User: How does a nanobody grip an acidic patch of helix and loop, where carboxylates that are costly to strip of water surround a few nonpolar spots? The target is a bacterial nucleotidyltransferase domain-containing protein.

Target: MDIESIKNIVAQWADSEPLVTKAYIFGSRARGDYRKDSDLDVAIEIEMEPGDESKLATWLCEKQGLEESLSRLIPYDLQLEYLNGDETPNVLSGVERESRPGKTGQWHK

Starting nanobody: DVQLQASGGGSVQAGGSLRLSCVASQNLDTFSNVGWYRQVPGSQRERVALIGSDFIYYAGSVEGRFTISRDNAKNSIYLQMNNLKPEDSAVYYCRAYLGERYWGQGTQVTVSS

Predicted structure:
């Protein structure tokens, strides 16, 4: 499956998820240096669910369901990551490296 | 298609207790998570409690007073609500997640001072 098809699947999935506000494809598949069995790395920004104390609490509650719903649509092992600016520095750094000119897999709601 | 039916609402005085039940149309282990939400007219529906595969979550406003549980043999999810307060008055909904969100019909809880 090429990167453009993966991008369209992730975009449609993100649009269907009320909590997801932004999604990013990063890692080897975004760079183009992936192997056949490489994971798909996706980072998401989310809204806080009403009633939760933080976005992190929302992420911890929703992570497994979101992972399972996206995993059904793609033929790769999924690594779904939570992105919240400087509170998630490792994920932020990974996304920023992969967002160089000519990289793909970023969209907003 | 997932169907959920909530029941057990009613009227109680502050300090009282109620137990809500929700029956699912399929085995609870098929869901990524199951839980309870509540809504006051004019406000957004908010999370109250959630059970996932390896966690239980409670909203801060109900922690220590409410207990979520499940009975897989009966495909049922429960919310034991103790020391109820007037601000707990709402329509309560159960939710299950399986690829998308499925909602039960609401059951009214009214707590009078």
């Amino acid at each position: 499956m090429d990167i453009e098809s993966i991008k369209n699947i992730v975009a449609q999935w993100a649009d269907s998820e009320p909590l997801v506000t932004k999604a990013y494809i990063f890692g080897s598949r975004a760079r183009g240096d992936y192997r056949k069995d490489s994971d798909l790395d996706v980072a998401i920004e989310i809204e806080m669910e009403p009633g939760d104390e933080s976005k992190l609490a929302t992420w911890l509650c929703e992570k497994q369901g979101l992972e399972e719903s996206l995993s059904r649509l793609i033929p790769y092992d999924l690594q779904l990551e939570y992105l919240n600016g400087d509170e998630t520095p490792n994920v932020l750094s990974g996304v920023e490296r992969e967002s160089r000119p000519g990289k793909t897999g970023q969209w907003h709601k | 298609d997932v169907q959920l039916q909530a029941s057990g609402g009613g009227s109680v005085q502050a300090g009282g207790s109620l137990r809500l039940s929700c029956v699912a149309s399929q085995n609870l282990d098929t869901f990524s998570n199951v839980g309870w939400y509540r809504q006051v007219p004019g406000s957004q529906r908010e999370r109250v409690a959630l059970i996932g595969s390896d966690f239980i979550y409670y909203a801060g406003s109900v922690e220590g007073r409410f207990t979520i549980s499940r009975d897989n043999a009966k495909n049922s999810i429960y919310l034991q609500m103790n020391n109820l307060k007037p601000e707990d008055s709402a329509v309560y909904y159960c939710r299950a997640y399986l690829g998308e969100r499925y909602w039960g019909q609401g059951t009214q809880v009214t707590v009078s001072s």

Expert: It has to balance burying surface against giving polar groups new partners. All structures and outcomes here are computed; none of these binders has been made or assayed. Numbering is sequential along each chain, without an antibody scheme, and each round's substitutions are made in the running best and judged against it.

User: What does Leu50Ser + Ser53Thr do?

Expert: In CDR2, Leu50 rests on target Cys61 and Ser53 hydrogen-bonds to target Gln64. The predicted effect is neutral, so the start remains the running best. Both contacts survive, and Thr53 adds a backbone hydrogen bond to Gln64. Gains may be offset by losses, including binder Ser32's bond to target Glu68.

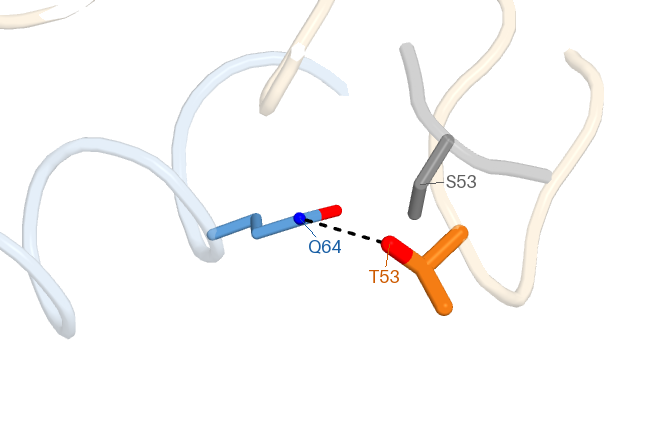
Ser53Thr beside target Gln64, with the old side chain gray, the new one orange and the target blue. The close-ups each come from a single predicted structure, whose polar contacts are dashed; some don't hold up in repeat predictions, and the text doesn't count them.

User: And Tyr97Leu + Leu98Asn?

Expert: In CDR3, Tyr97 hydrogen-bonds to target Glu17 and Ser69 and covers Gly65, while Leu98 grazes target Arg72. The pair underperforms badly in silico and is dropped. No reliable bound arrangement emerges. Losing the tyrosine's ring and hydroxyl is a plausible cause, but neither substitution is isolated.

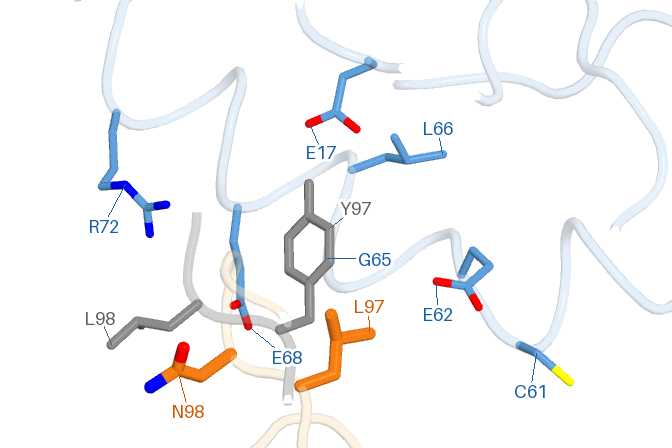
Tyr97Leu + Leu98Asn near target Glu17, Gly65 and Arg72.

User: What about Ser53Asp + Arg95Lys?

Expert: Ser53 bonds to target Gln64, and CDR3's Arg95 forms a salt bridge with target Glu62. The predicted effect is strongly negative, and neither is kept. The binder cannot be placed with confidence; an added carboxylate may be unwelcome on this acidic surface.

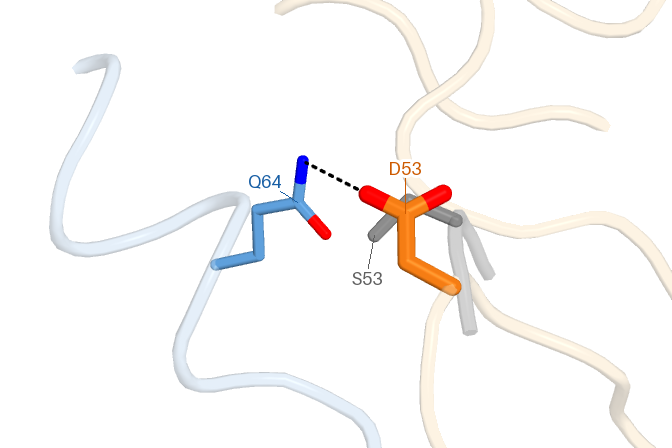
Ser53Asp beside target Gln64.

User: How does Leu98Tyr + Gly99Ala fare?

Expert: Both CDR3 residues skim target Arg72, and the glycine also brushes target Glu17 and Ser69. This variant underperforms in silico and is set aside. The new side chains remain marginal, while binder Tyr57 loses its bond to the backbone of target Gly51. The local contacts offer no clear explanation.

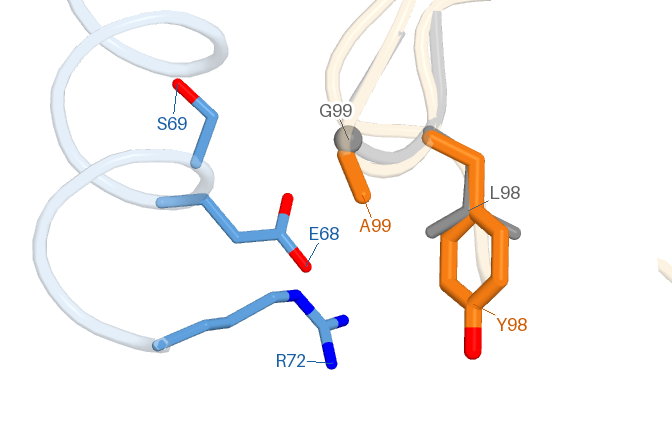
Leu98Tyr + Gly99Ala near target Glu68, Ser69 and Arg72.

User: What happens with Ala59Asn?

Expert: Ala59, in CDR2, only just reaches target Gly51 in a loop. The predicted effect is positive, giving a new running best. Asn59 lies against Gly51 and hydrogen-bonds to its backbone. Glycine leaves its backbone accessible to an amide, and this gain seems to outweigh binder Tyr57's lost bond to target Asp52.

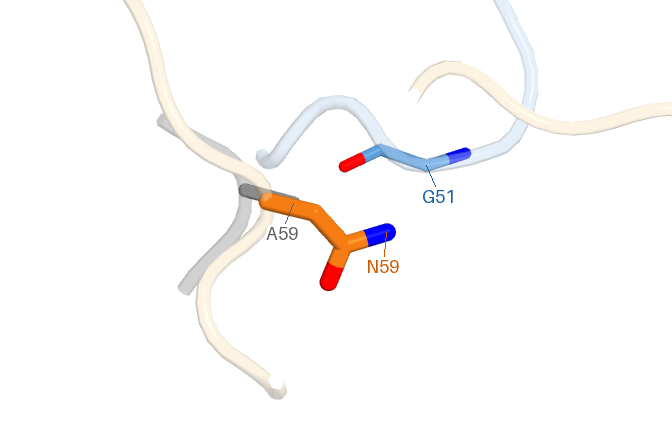
Ala59Asn beside target Gly51.

User: And Tyr97Arg?

Expert: Here Tyr97 bonds to target Glu17 and lies over Gly65. Arginine underperforms in silico, so tyrosine stays. Arg97 still covers Gly65 and forms salt bridges with target Glu17 and Glu62, but binder Arg101 loses those same bridges, and binder Ser32 releases target Glu68. The new charge probably just competes for partners already taken.

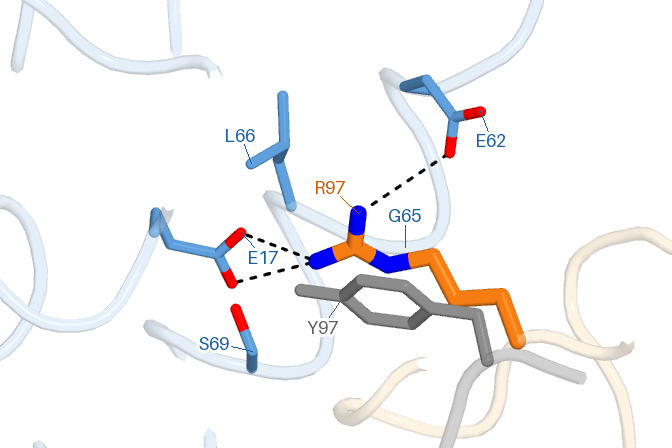
Tyr97Arg among target Glu17, Glu62 and Gly65.

User: What does Gly52Ser do?

Expert: Gly52, in CDR2, has no lasting contact with the target. Serine outperforms it in silico and joins Asn59 in the running best. Ser52 merely brushes target Gln64, but binder Phe55 now leans on target Leu60. The benefit may be indirect, with a less flexible residue steadying the loop.

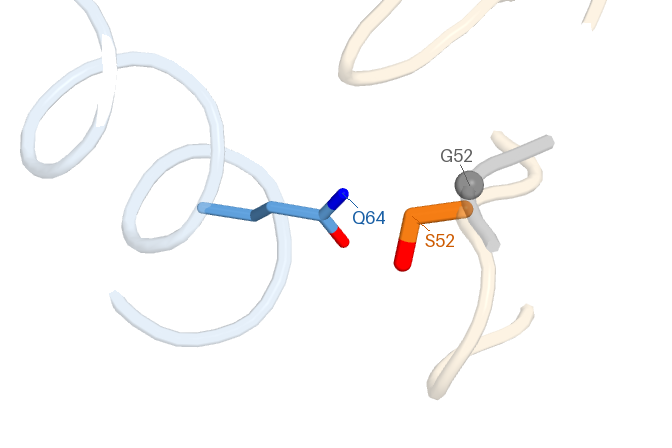
Gly52Ser beside target Gln64.

User: How about Arg101Lys?

Expert: Arg101, in CDR3, bridges target Glu17 and Glu62. The predicted effect is large and negative, so the substitution is discarded. Lys101 makes neither bridge and only grazes target Glu49, while binder Tyr97 loses its bond to target Ser69. Lysine keeps the charge but apparently cannot span two carboxylates as arginine's broad guanidinium does.

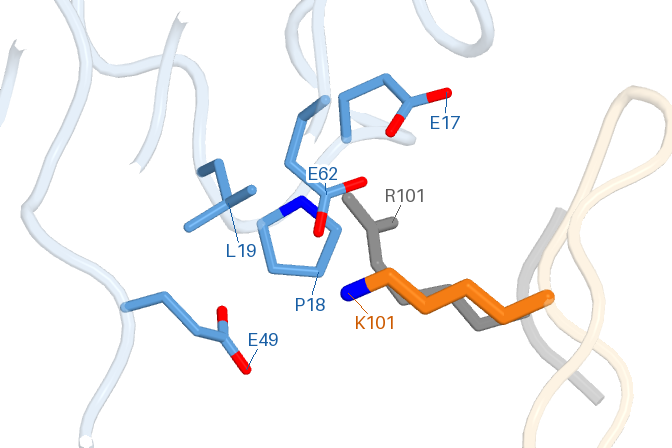
Arg101Lys near target Glu17, Glu49 and Glu62.

User: What comes of Tyr57Lys + Tyr97Ile?

Expert: CDR2's Tyr57 bonds to the target backbone at Gly51 and Glu53 and rests against Asp52, Ala57 and Cys61. Binder Tyr97 engages target Glu17, Gly65 and Ser69. In silico the pair underperforms by a wide margin and is dropped. Lys57 pairs with Glu53 and still touches Cys61, but Ile97 hardly reaches the target. One salt bridge seems a poor trade for two rings and their hydrogen bonds, though the blame cannot be divided.

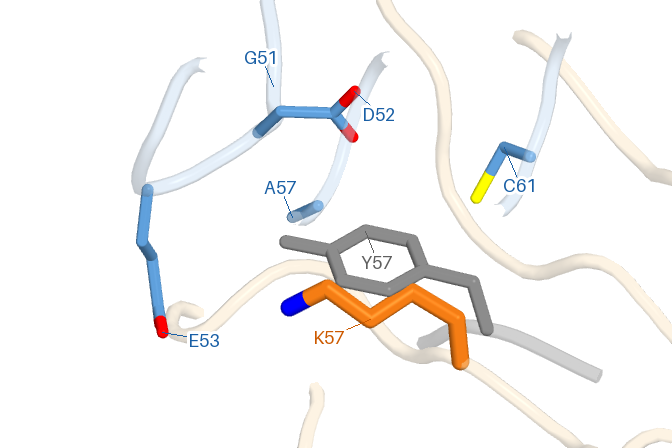
Tyr57Lys among target Gly51, Glu53 and Cys61.

User: And Asn59Pro?

Expert: Asn59 holds the backbone of target Gly51. There is little predicted change, and asparagine stays. Pro59 only skims the target loop, but binder Gly60 gains a backbone hydrogen bond to target Glu53, which may compensate for the bonds lost at Gly51.

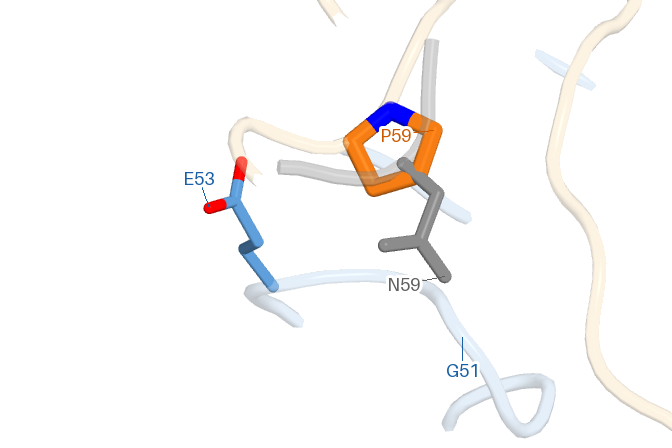
Asn59Pro near target Gly51 and Glu53.

User: What about Gly99Tyr + Arg101Ser?

Expert: Gly99 brushes target Glu17, Ser69 and Arg72, while Arg101 bridges target Glu17 and Glu62. The pair outperforms the running best in silico and is carried forward. Tyr99 lies across target Glu68, Ser69 and Arg72, whereas Ser101 makes no persistent contact. The ring's coverage of the helix may more than repay the lost bridges, though neither substitution is tried alone. Arg101 is evidently dispensable in this combination.

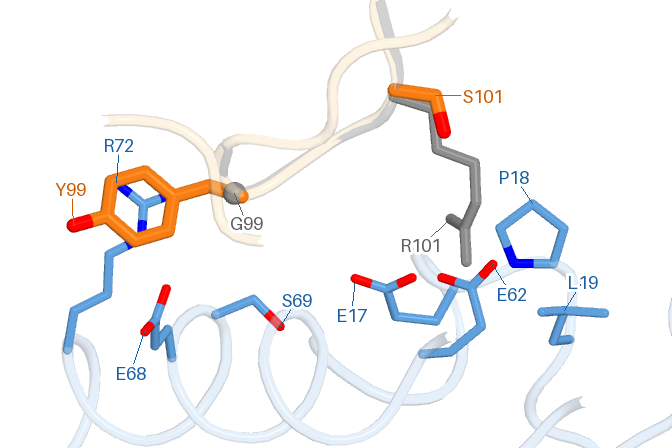
Gly99Tyr + Arg101Ser with target Glu17, Glu62, Glu68, Ser69 and Arg72.

User: What does Arg95Lys do by itself?

Expert: Arg95 pairs with target Glu62. The predicted effect is neutral, and arginine is retained. Lys95 scarcely reaches Glu62, so this bridge seems to matter little here. That casts suspicion on Ser53Asp in the earlier pair, although the surrounding design has since changed.

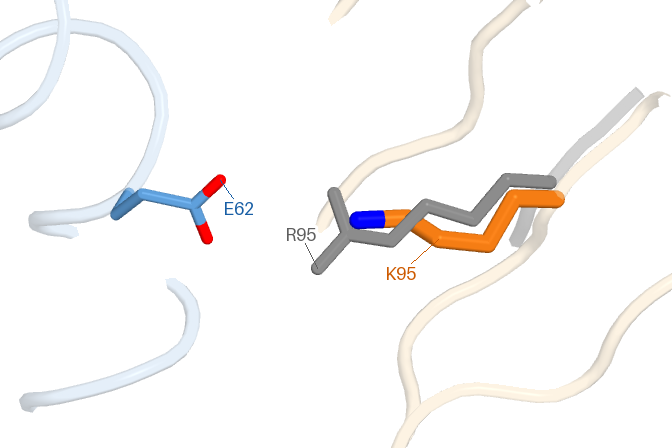
Arg95Lys beside target Glu62.

User: How does Asn33His fare?

Expert: Asn33, in CDR1, lightly touches target Cys61 and Glu62. The variant comes out level in silico and is not adopted. His33 hydrogen-bonds to Glu62 while binder Ser53 loses its bond to target Gln64, plausibly an even exchange.

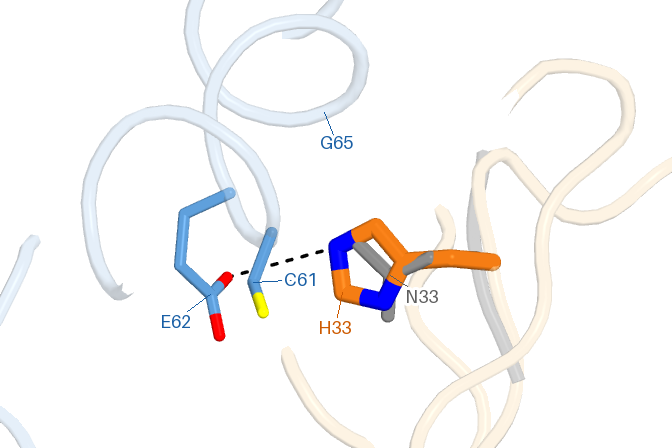
Asn33His near target Cys61, Glu62 and Gly65.

User: And Leu50Lys?

Expert: Leu50 sits against target Cys61. The predicted effect is sharply negative, so leucine stays. With no dependable bound structure, the reason is tentative: lysine may bury a charge at a nonpolar spot, however acidic the surroundings.

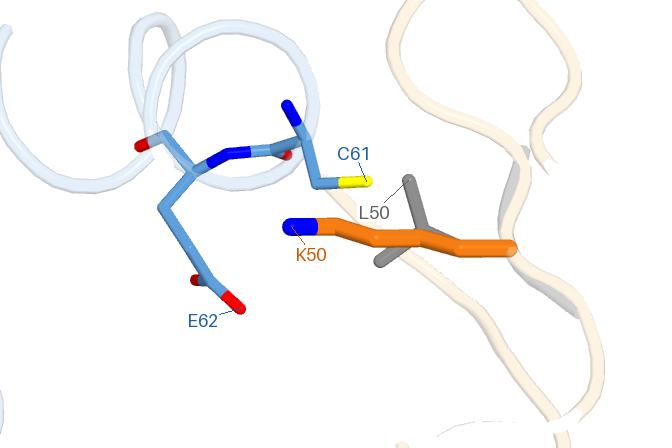
Leu50Lys laid onto the earlier design's pose, near target Cys61 and Glu62.

User: What happens with Ser52Thr?

Expert: Ser52 grazes target Gln64. Threonine performs about equally in silico, leaving serine in place. Thr52 meets target Cys61 without evident benefit, which fits the idea that either small residue can steady the loop.

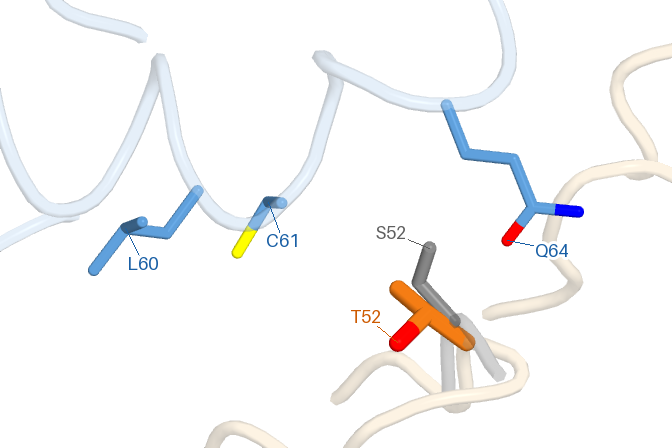
Ser52Thr near target Leu60, Cys61 and Gln64.

User: What about Leu50Phe + Tyr97Lys?

Expert: Leu50 touches target Cys61, and Tyr97 bonds to target Glu17 and Ser69 above Gly65. The pair underperforms heavily in silico and is dropped. Phe50 keeps the Cys61 contact, and Lys97 covers Gly65 and bridges to Glu17, but binder Tyr99 comes away from Ser69. Every round that removes Tyr97 fares worse, suggesting its loss is responsible, though crowding by Phe50 could contribute.

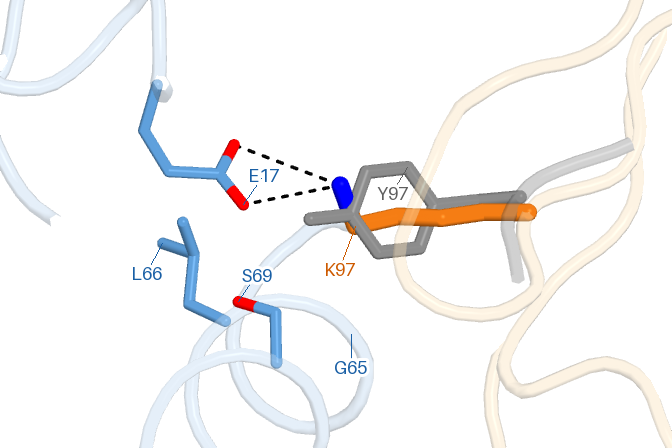
Tyr97Lys among target Glu17, Gly65 and Ser69.

User: Which design is best overall?

Expert: The one carrying Gly52Ser + Ala59Asn + Gly99Tyr + Arg101Ser. It far outperforms the start in silico, and its interface is predicted with confidence.

Final nanobody: DVQLQASGGGSVQAGGSLRLSCVASQNLDTFSNVGWYRQVPGSQRERVALISSDFIYYNGSVEGRFTISRDNAKNSIYLQMNNLKPEDSAVYYCRAYLYESYWGQGTQVTVSS

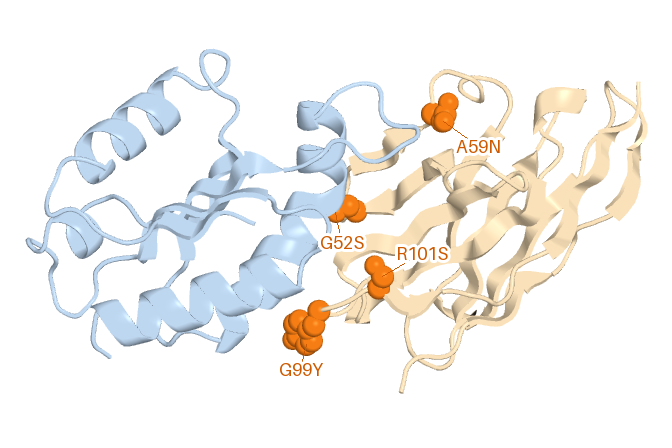
The whole final complex, with the target pale blue, the binder pale orange and side chains that differ from the start as orange spheres.

User: So what does this target want from a binder?

Expert: The predictions favor aromatic rings laid over the surface, supported by neutral hydrogen bonds. Binder Tyr97 covers target Gly65 while bonding to Glu17 and Ser69, and binder Tyr99, introduced with Ser101, extends along that helix. Binder Tyr57 and Asn59 hold the target loop's backbone around Gly51, although proline is tolerated at 59. Binder Leu50 and Phe55 cover target Cys61, with serine or threonine preferred to glycine at binder position 52.

Binder Ser32 and Ser53 add hydrogen bonds to target Glu68 and Gln64. The binder's framework Arg47 bridges target Asp52 and Glu62, though no round probes its importance.

The predictions disfavor replacing Tyr97, placing lysine at binder position 50, swapping Arg101 for lysine and, less certainly, putting aspartate at 53. Despite the site's acidity, no round that adds a lysine or arginine improves the design, even when new salt bridges form.